Shaping a minibinder against a Brevundimonas thioesterase-like protein

A phenylalanine on one of the target's helices lay at the heart of this site, with a strand to one side and a proline-rich loop beyond. The target was an acyl-CoA thioesterase-like C-terminal domain-containing protein from Brevundimonas sp., and the binder had 94 residues. All structures and binding effects here were computed from models, and none was measured.

Target sequence: MFGRNETDRMGVWMRTADGKPLDEARLAFLLDATFPVYWTMLPAPPAVSATADLRYDFFGPVPEDAAPDGWTYFEFVSRDSHGGWTVEDATAWAQDGRPLAVGRQLRKVLAARAPKS

Starting binder: GIRRFRLPSGVIIELRGDEIHIIFDLAAIEEYRRRHPEERGRRLTEEELRRIYRAARRRYGSPNARNAILQAIWLDQRAYALLAILEYFERLLQ

A model of the two together, with the target as the first chain:
């Protein structure tokens, strides 16, 4: 059973294993790669959600030395949940602490439900 | 120590103390999607979630076990969609 979680954010290290260096396409992929942080605040099994909007802002070209071994750090923060909508902000950081990009995602949250399928 | 879990989708989750590290084996994810189109979007049942959560919690005893389970649920449902996002941005940006 999922318990309630008091945190509104999650930090995670992520990388791809395709042999290509970190770039804007991989950042876009990784910024949408984790579970929605609002799931940590649910008292019951995860609800279905759908993305209504996703915006990326890149802080310029990704430096060649941003992720020498491929690992990039991400922080995802739930900003609000109201009326079945939730906003999540994400930040990607180079290994030396330079910010690389941010994302903002608006989701429509469908009610959690018992398994019916 | 480091506990590593490879999901059927080709995503690897590593629990390193209180940290979660995620590796996306893009070739494996694409191969799985190609071979198993019927599994696109499959949800874990509540029973599967409870089993995974109990096993991980017993093993790790920390909030990280819960996060690993939530990540497993998410990735089982979205792995192929994440490849489409990557492909789209590669076309736009390169």
């Amino acid at each position: 059973m999922f318990g309630r979680n008091e945190t509104d954010r999650m930090g995670v290290w992520m990388r791809t294993a395709d042999g290509k260096p970190l770039d804007e396409a991989r950042l876009a992929f990784l910024l949408d790669a984790t579970f929605p942080v609002y799931w940590t605040m649910l008292p019951a099994p995860p609800a279905v959600s759908a993305t209504a909007d996703l915006r990326y802002d890149f802080f310029g070209p990704v430096p060649e030395d941003a992720a020498p071994d491929g690992w990039t750090y991400f922080e995802f923060v739930s900003r609000d949940s109201h009326g079945g909508w939730t906003v999540e902000d994400a930040t990607a950081w180079a290994q030396d602490g330079r910010p690389l990009a941010v994302g903002r995602q608006l989701r429509k949250v469908l009610a959690a439900r018992a398994p019916k399928s | 120590g480091i506990r590593r879990f490879r999901l059927p989708s080709g995503v690897i989750i590593e629990l390193r103390g209180d940290e979660i590290h995620i590796i996306f084996d893009l070739a494996a994810i694409e191969e799985y999607r190609r071979r198993h189109p019927e599994e696109r979007g499959r949800r874990l049942t509540e029973e599967e979630l409870r089993r995974i959560y109990r096993a991980a919690r017993r093993r790790y005893g920390s909030p990280n076990a819960r996060n690993a389970i939530l990540q497993a649920i998410w990735l089982d449902q979205r792995a192929y969609a994440l490849l489409a996002i990557l492909e789209y941005f590669e076309r736009l940006l390169q």

That phenylalanine was target F29. The binder's third strand paired with target W13, R15 and A17, while its third helix lay across F29 and reached target F35 and W39. Each mutant was made from the best binder so far, called the working design.

For R43->W + L70->I, the prediction was essentially no change in affinity. Binder R43, in a loop, had only grazed target V48, and tryptophan found no steady partner. On the third helix, isoleucine at 70 kept target W39 and exchanged F35 for F2, plausibly one hydrophobic contact for another. Neither replacement was kept.

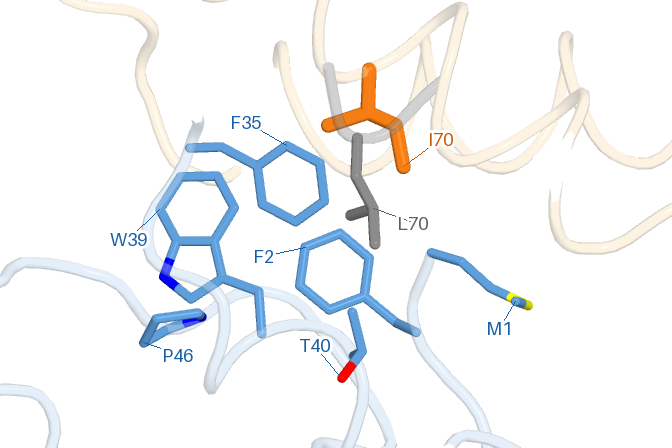
L70->I near target F2, F35 and W39, with the old side chain gray, the new one orange and target residues blue. In every panel, a dashed line is a polar contact in that particular model; some don't hold up in repeat predictions, and the text doesn't count them.

With F24->M + L82->I in place, predicted binding fell steeply, and no reliable pose emerged. Binder F24, on the pairing strand, had nestled among target M14, T16, F29, L30 and A33, while binder L82 met F29, D32 and A33 from the third helix. Losing a rigid ring and reshaping its neighbor may have spoiled this shared core.

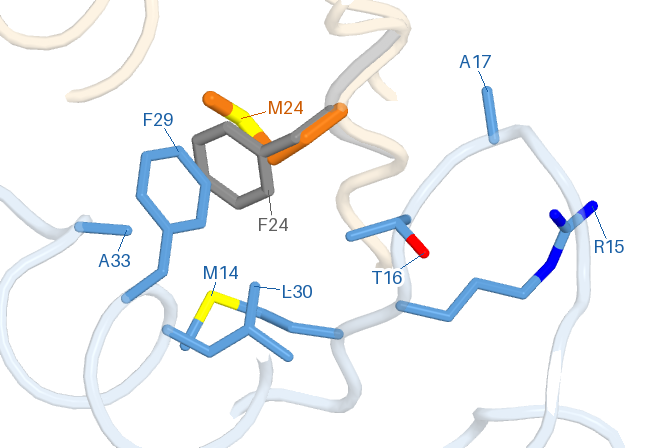
F24->M with target M14, T16, F29, L30 and A33.

In the N67->D + L70->M mutant, the modelled association was weaker than in the working design. Binder position 67, early in the third helix, touched the target only lightly with either side chain. Methionine at 70 held target W39 and traded F35 for P45. These small shifts did not clearly explain the loss.

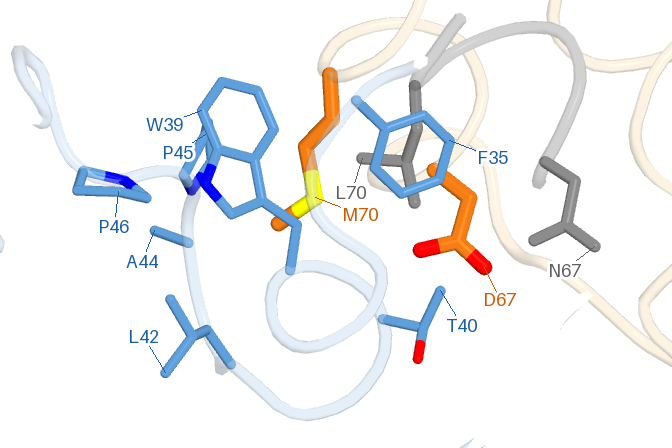
N67->D + L70->M with target F35, W39, T40 and P45.

Introducing I12->V + L49->R increased the predicted affinity. Binder position 12, on the second strand, had no steady target contact before or after. On the second helix, L49 had brushed target P45, whereas arginine hydrogen-bonded to the backbone of target P46 and A47. Arginine suits exposed backbone carbonyls, although its contribution was not isolated. This mutant became the working design.

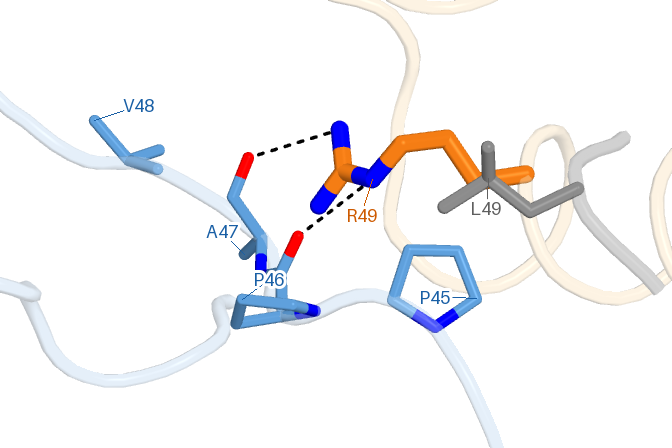
L49->R beside target P45 to V48, with the old binder laid onto the new pose.

In predicted binding, I22->D + I85->V was a large step backward, leaving no trustworthy pose. Binder I22 had packed against target V12 and M14 while its backbone paired with W13 and R15. Binder I85, on the third helix, had rested on target A28 and D32. Aspartate favors strands poorly and is costly to bury, which made it the likelier culprit.

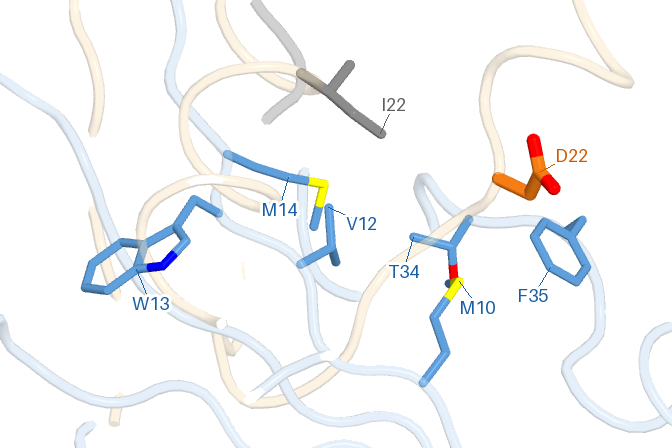
I22->D near target V12, W13 and M14, with the mutant laid onto the earlier pose.

Next came D25->W + R49->Y, which sharply diminished predicted binding. Binder D25, just past the pairing strand, had barely reached target A17, and binder R49 had bonded to the target's P46 and A47 backbone. Either bulky ring might have crowded the interface, but without a credible pose the cause stayed open.

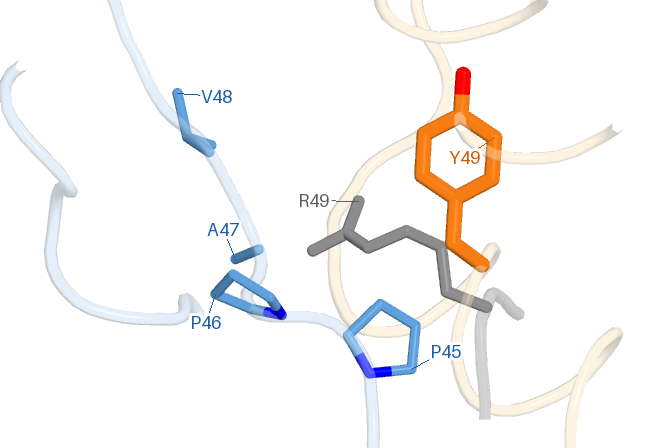
R49->Y beside target P45 to V48, with the mutant laid onto the earlier pose.

For E46->D + L82->E, the prediction was a loss of affinity. Binder position 46, on the second helix, gave up only a faint touch on target A112. Glutamate at 82 kept target F29 but lost D32 and A33. A carboxylate probably sat badly on this hydrophobic patch, so close to the negative charge of target D32.

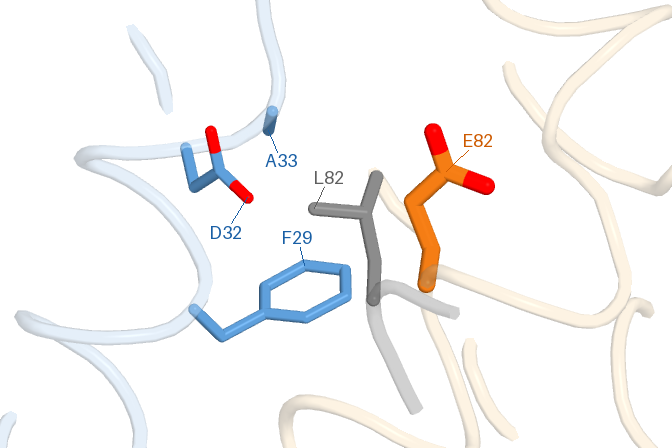
L82->E with target F29, D32 and A33.

With R49->G + R66->P in place, computed binding stayed about level. Glycine surrendered the hydrogen bonds to target P46 and A47. Proline, early in the third helix, gave up a salt bridge to target E6 and a bond to the T40 backbone. New contacts, from binder Y53 and L70 to target F2 and from binder N67 to target N5, may have compensated. Neither arginine appeared essential, but the working design retained both.

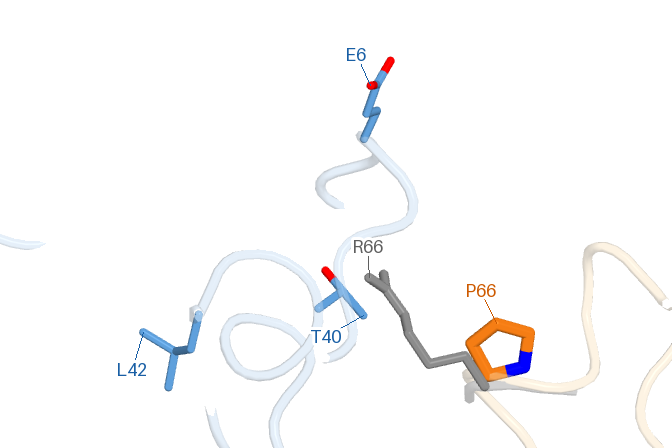
R66->P with target E6, T40 and L42.

In the L26->H + E47->I mutant, the predicted interaction was far weaker than in the working design. Binder L26, on the first helix, had packed against target T16, D18 and F29, whereas histidine merely skimmed D18. Binder position 47 made no steady target contact either way. The more polar ring probably failed to cover F29 as leucine had.

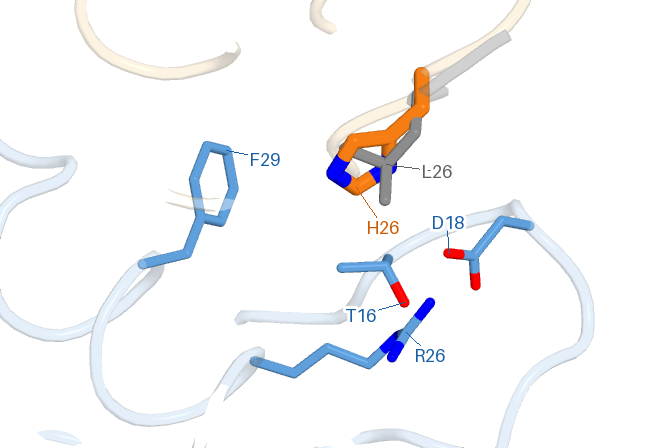
L26->H with target T16, D18, R26 and F29.

Introducing R66->L + I85->V left the predicted affinity roughly unchanged, and the pair was not adopted. Leucine at 66 lost the arginine's target contacts, while valine at 85 moved from target A28 and D32 to F29. Binder R78 gained a salt bridge to target D32. Tolerance of valine here strengthened the case against I22->D in the earlier collapse.

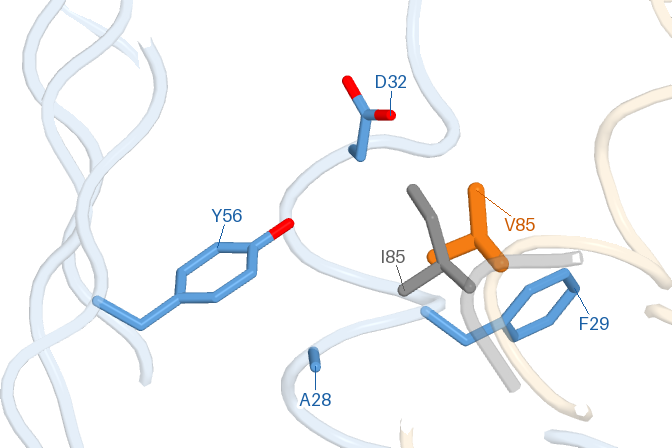
I85->V with target A28, F29, D32 and Y56.

In modelled binding, Q71->L + F89->L was a step backward. Both positions lay on the third helix. Leucine at 71 packed on target M10 and F35 but could not reproduce glutamine's hydrogen bonds to the A33 and F35 backbone. Leucine at 89 kept target A25 and A28 but lost the aromatic Y56 and F58. Either loss could have mattered.

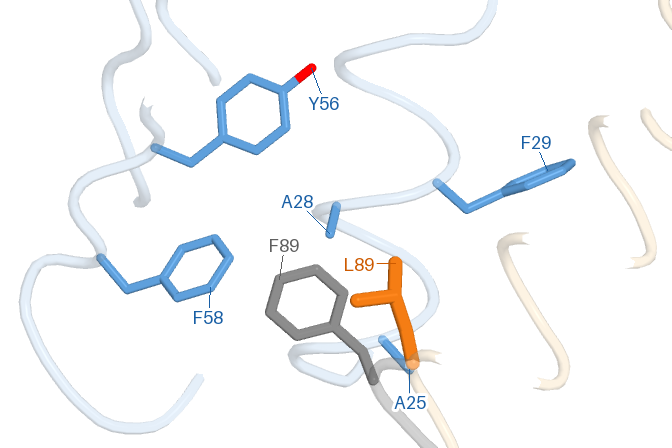
F89->L with target A25, A28, Y56 and F58.

Next was N67->V + W74->T, under which predicted binding dropped severely and no dependable pose remained. Binder N67 had lain against target M10 and F35. Binder W74, midway along the third helix, had spanned target T34, F35, P36 and W39 and hydrogen-bonded to the T34 backbone. Threonine was presumably too small to fill that space, though valine at 67 may have contributed.

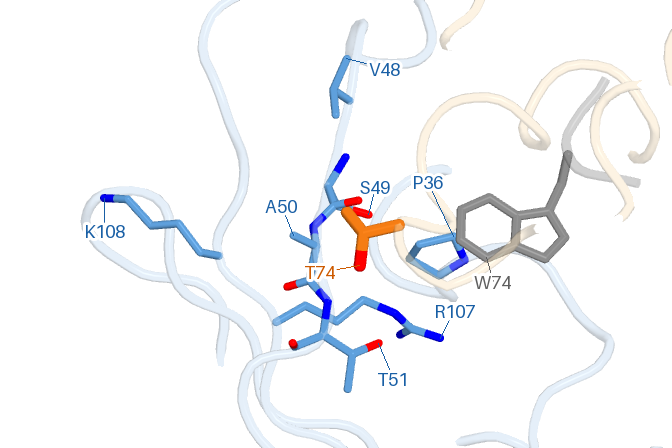
W74->T near target P36, V48 and S49, with the mutant laid onto the earlier pose.

For R40->V + Y53->W, the prediction was a gain of affinity. Binder loop position 40 made no steady target contact in either form. On the second helix, Y53 had touched target P43 and P45, and tryptophan spread across L42, A44, P45 and P46. A broader ring plausibly suited the flat proline surfaces. Both replacements entered the working design.

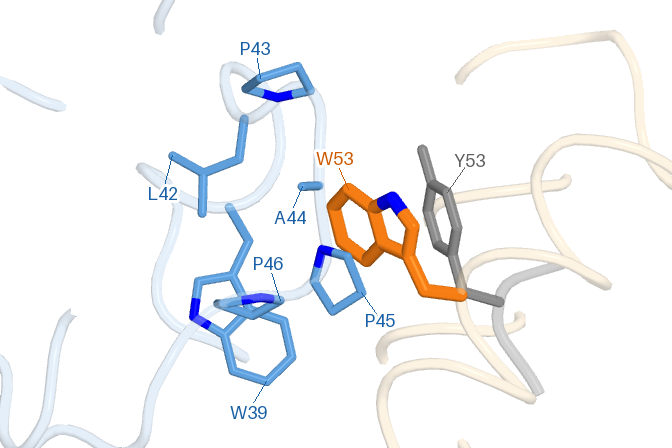
Y53->W with target W39 and L42 to P46.

With A27->E + Y60->F + N67->Q + D76->S in place, predicted binding rose greatly, and this became the working design. Binder positions 27, 60 and 76, one on each helix, had no steady target contacts, and glutamine at 67 met target M10 and F35 as asparagine had. Elsewhere, binder R43 gained target V48, binder I73 gained P45, and binder R66 bonded to the L42 backbone. However, binder W53 lost target A44 and P45, and binder Q71 lost its bond to F35. The contacts did not account for so large a gain, and no single replacement could be credited.

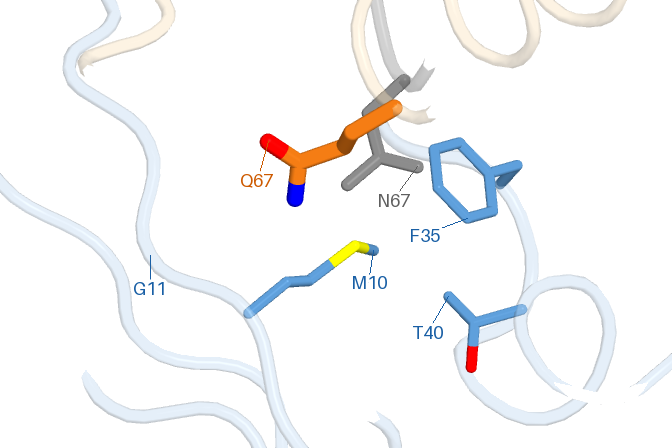
N67->Q with target M10, G11, F35 and T40.

In the L26->S + R66->E mutant, the computed association was much weaker than in the working design, with no convincing pose. Serine removed the binder's hydrophobic cover over target T16 and F29, and glutamate could not donate arginine's hydrogen bonds to the target T40 and L42 backbone. Since position 66 had tolerated proline and leucine, suspicion fell on position 26, although the new negative charge may also have hurt.

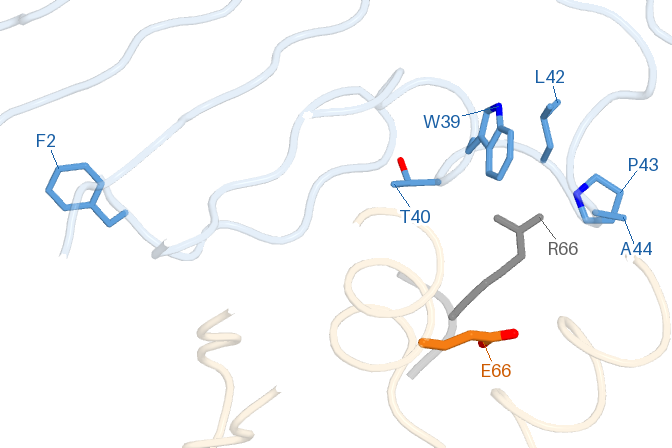
R66->E with target W39, T40 and L42.

Introducing F24->W + W74->V greatly decreased the predicted affinity and shifted the pose. Tryptophan at 24 preserved backbone pairing with target R15 and A17 and packing on F29, L30 and A33, but lost M14 and T16. Valine at 74 touched only target F35, giving up the wider packing and the bonds to the A33 and T34 backbone. One side chain was perhaps too large and the other too small.

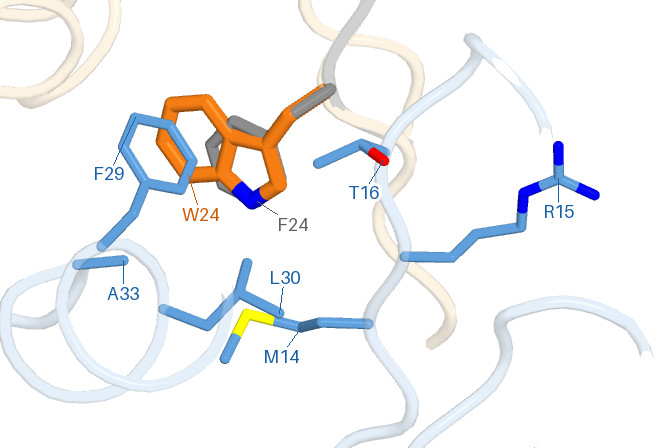
F24->W with target M14, T16, F29, L30 and A33.

The best design overall carried I12->V + A27->E + R40->V + L49->R + Y53->W + Y60->F + N67->Q + D76->S. It was predicted to bind far better than the starting binder, with a confidently modelled interface.

Final binder: GIRRFRLPSGVVIELRGDEIHIIFDLEAIEEYRRRHPEEVGRRLTEEERRRIWRAARRRFGSPNARQAILQAIWLSQRAYALLAILEYFERLLQ

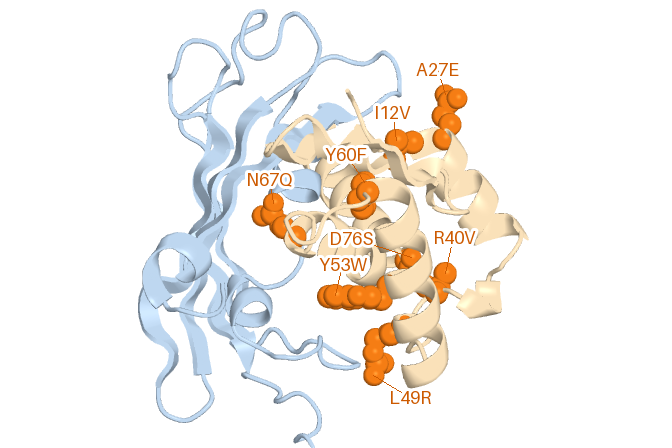
The final complex, with the target pale blue, the binder pale orange and side chains changed from the start as orange spheres.

The predictions favored a binder strand paired with target W13 to A17, with hydrophobic I22 against target V12 and M14, and binder F24, L26 and L82 around target F29. They favored a large aromatic at binder 74 over target T34 to W39, glutamine at 71 beside it, and phenylalanine at 89 reaching target Y56 and F58. Tryptophan at binder 53, near the target's proline-rich loop, accompanied a gain, while positions 49, 66 and 85 tolerated some variation. Because replacements came in groups, these assignments remained inferences. The changes to avoid appeared to be charged or polar side chains at binder 22, 26 and 82, resizing F24, and shrinking W74.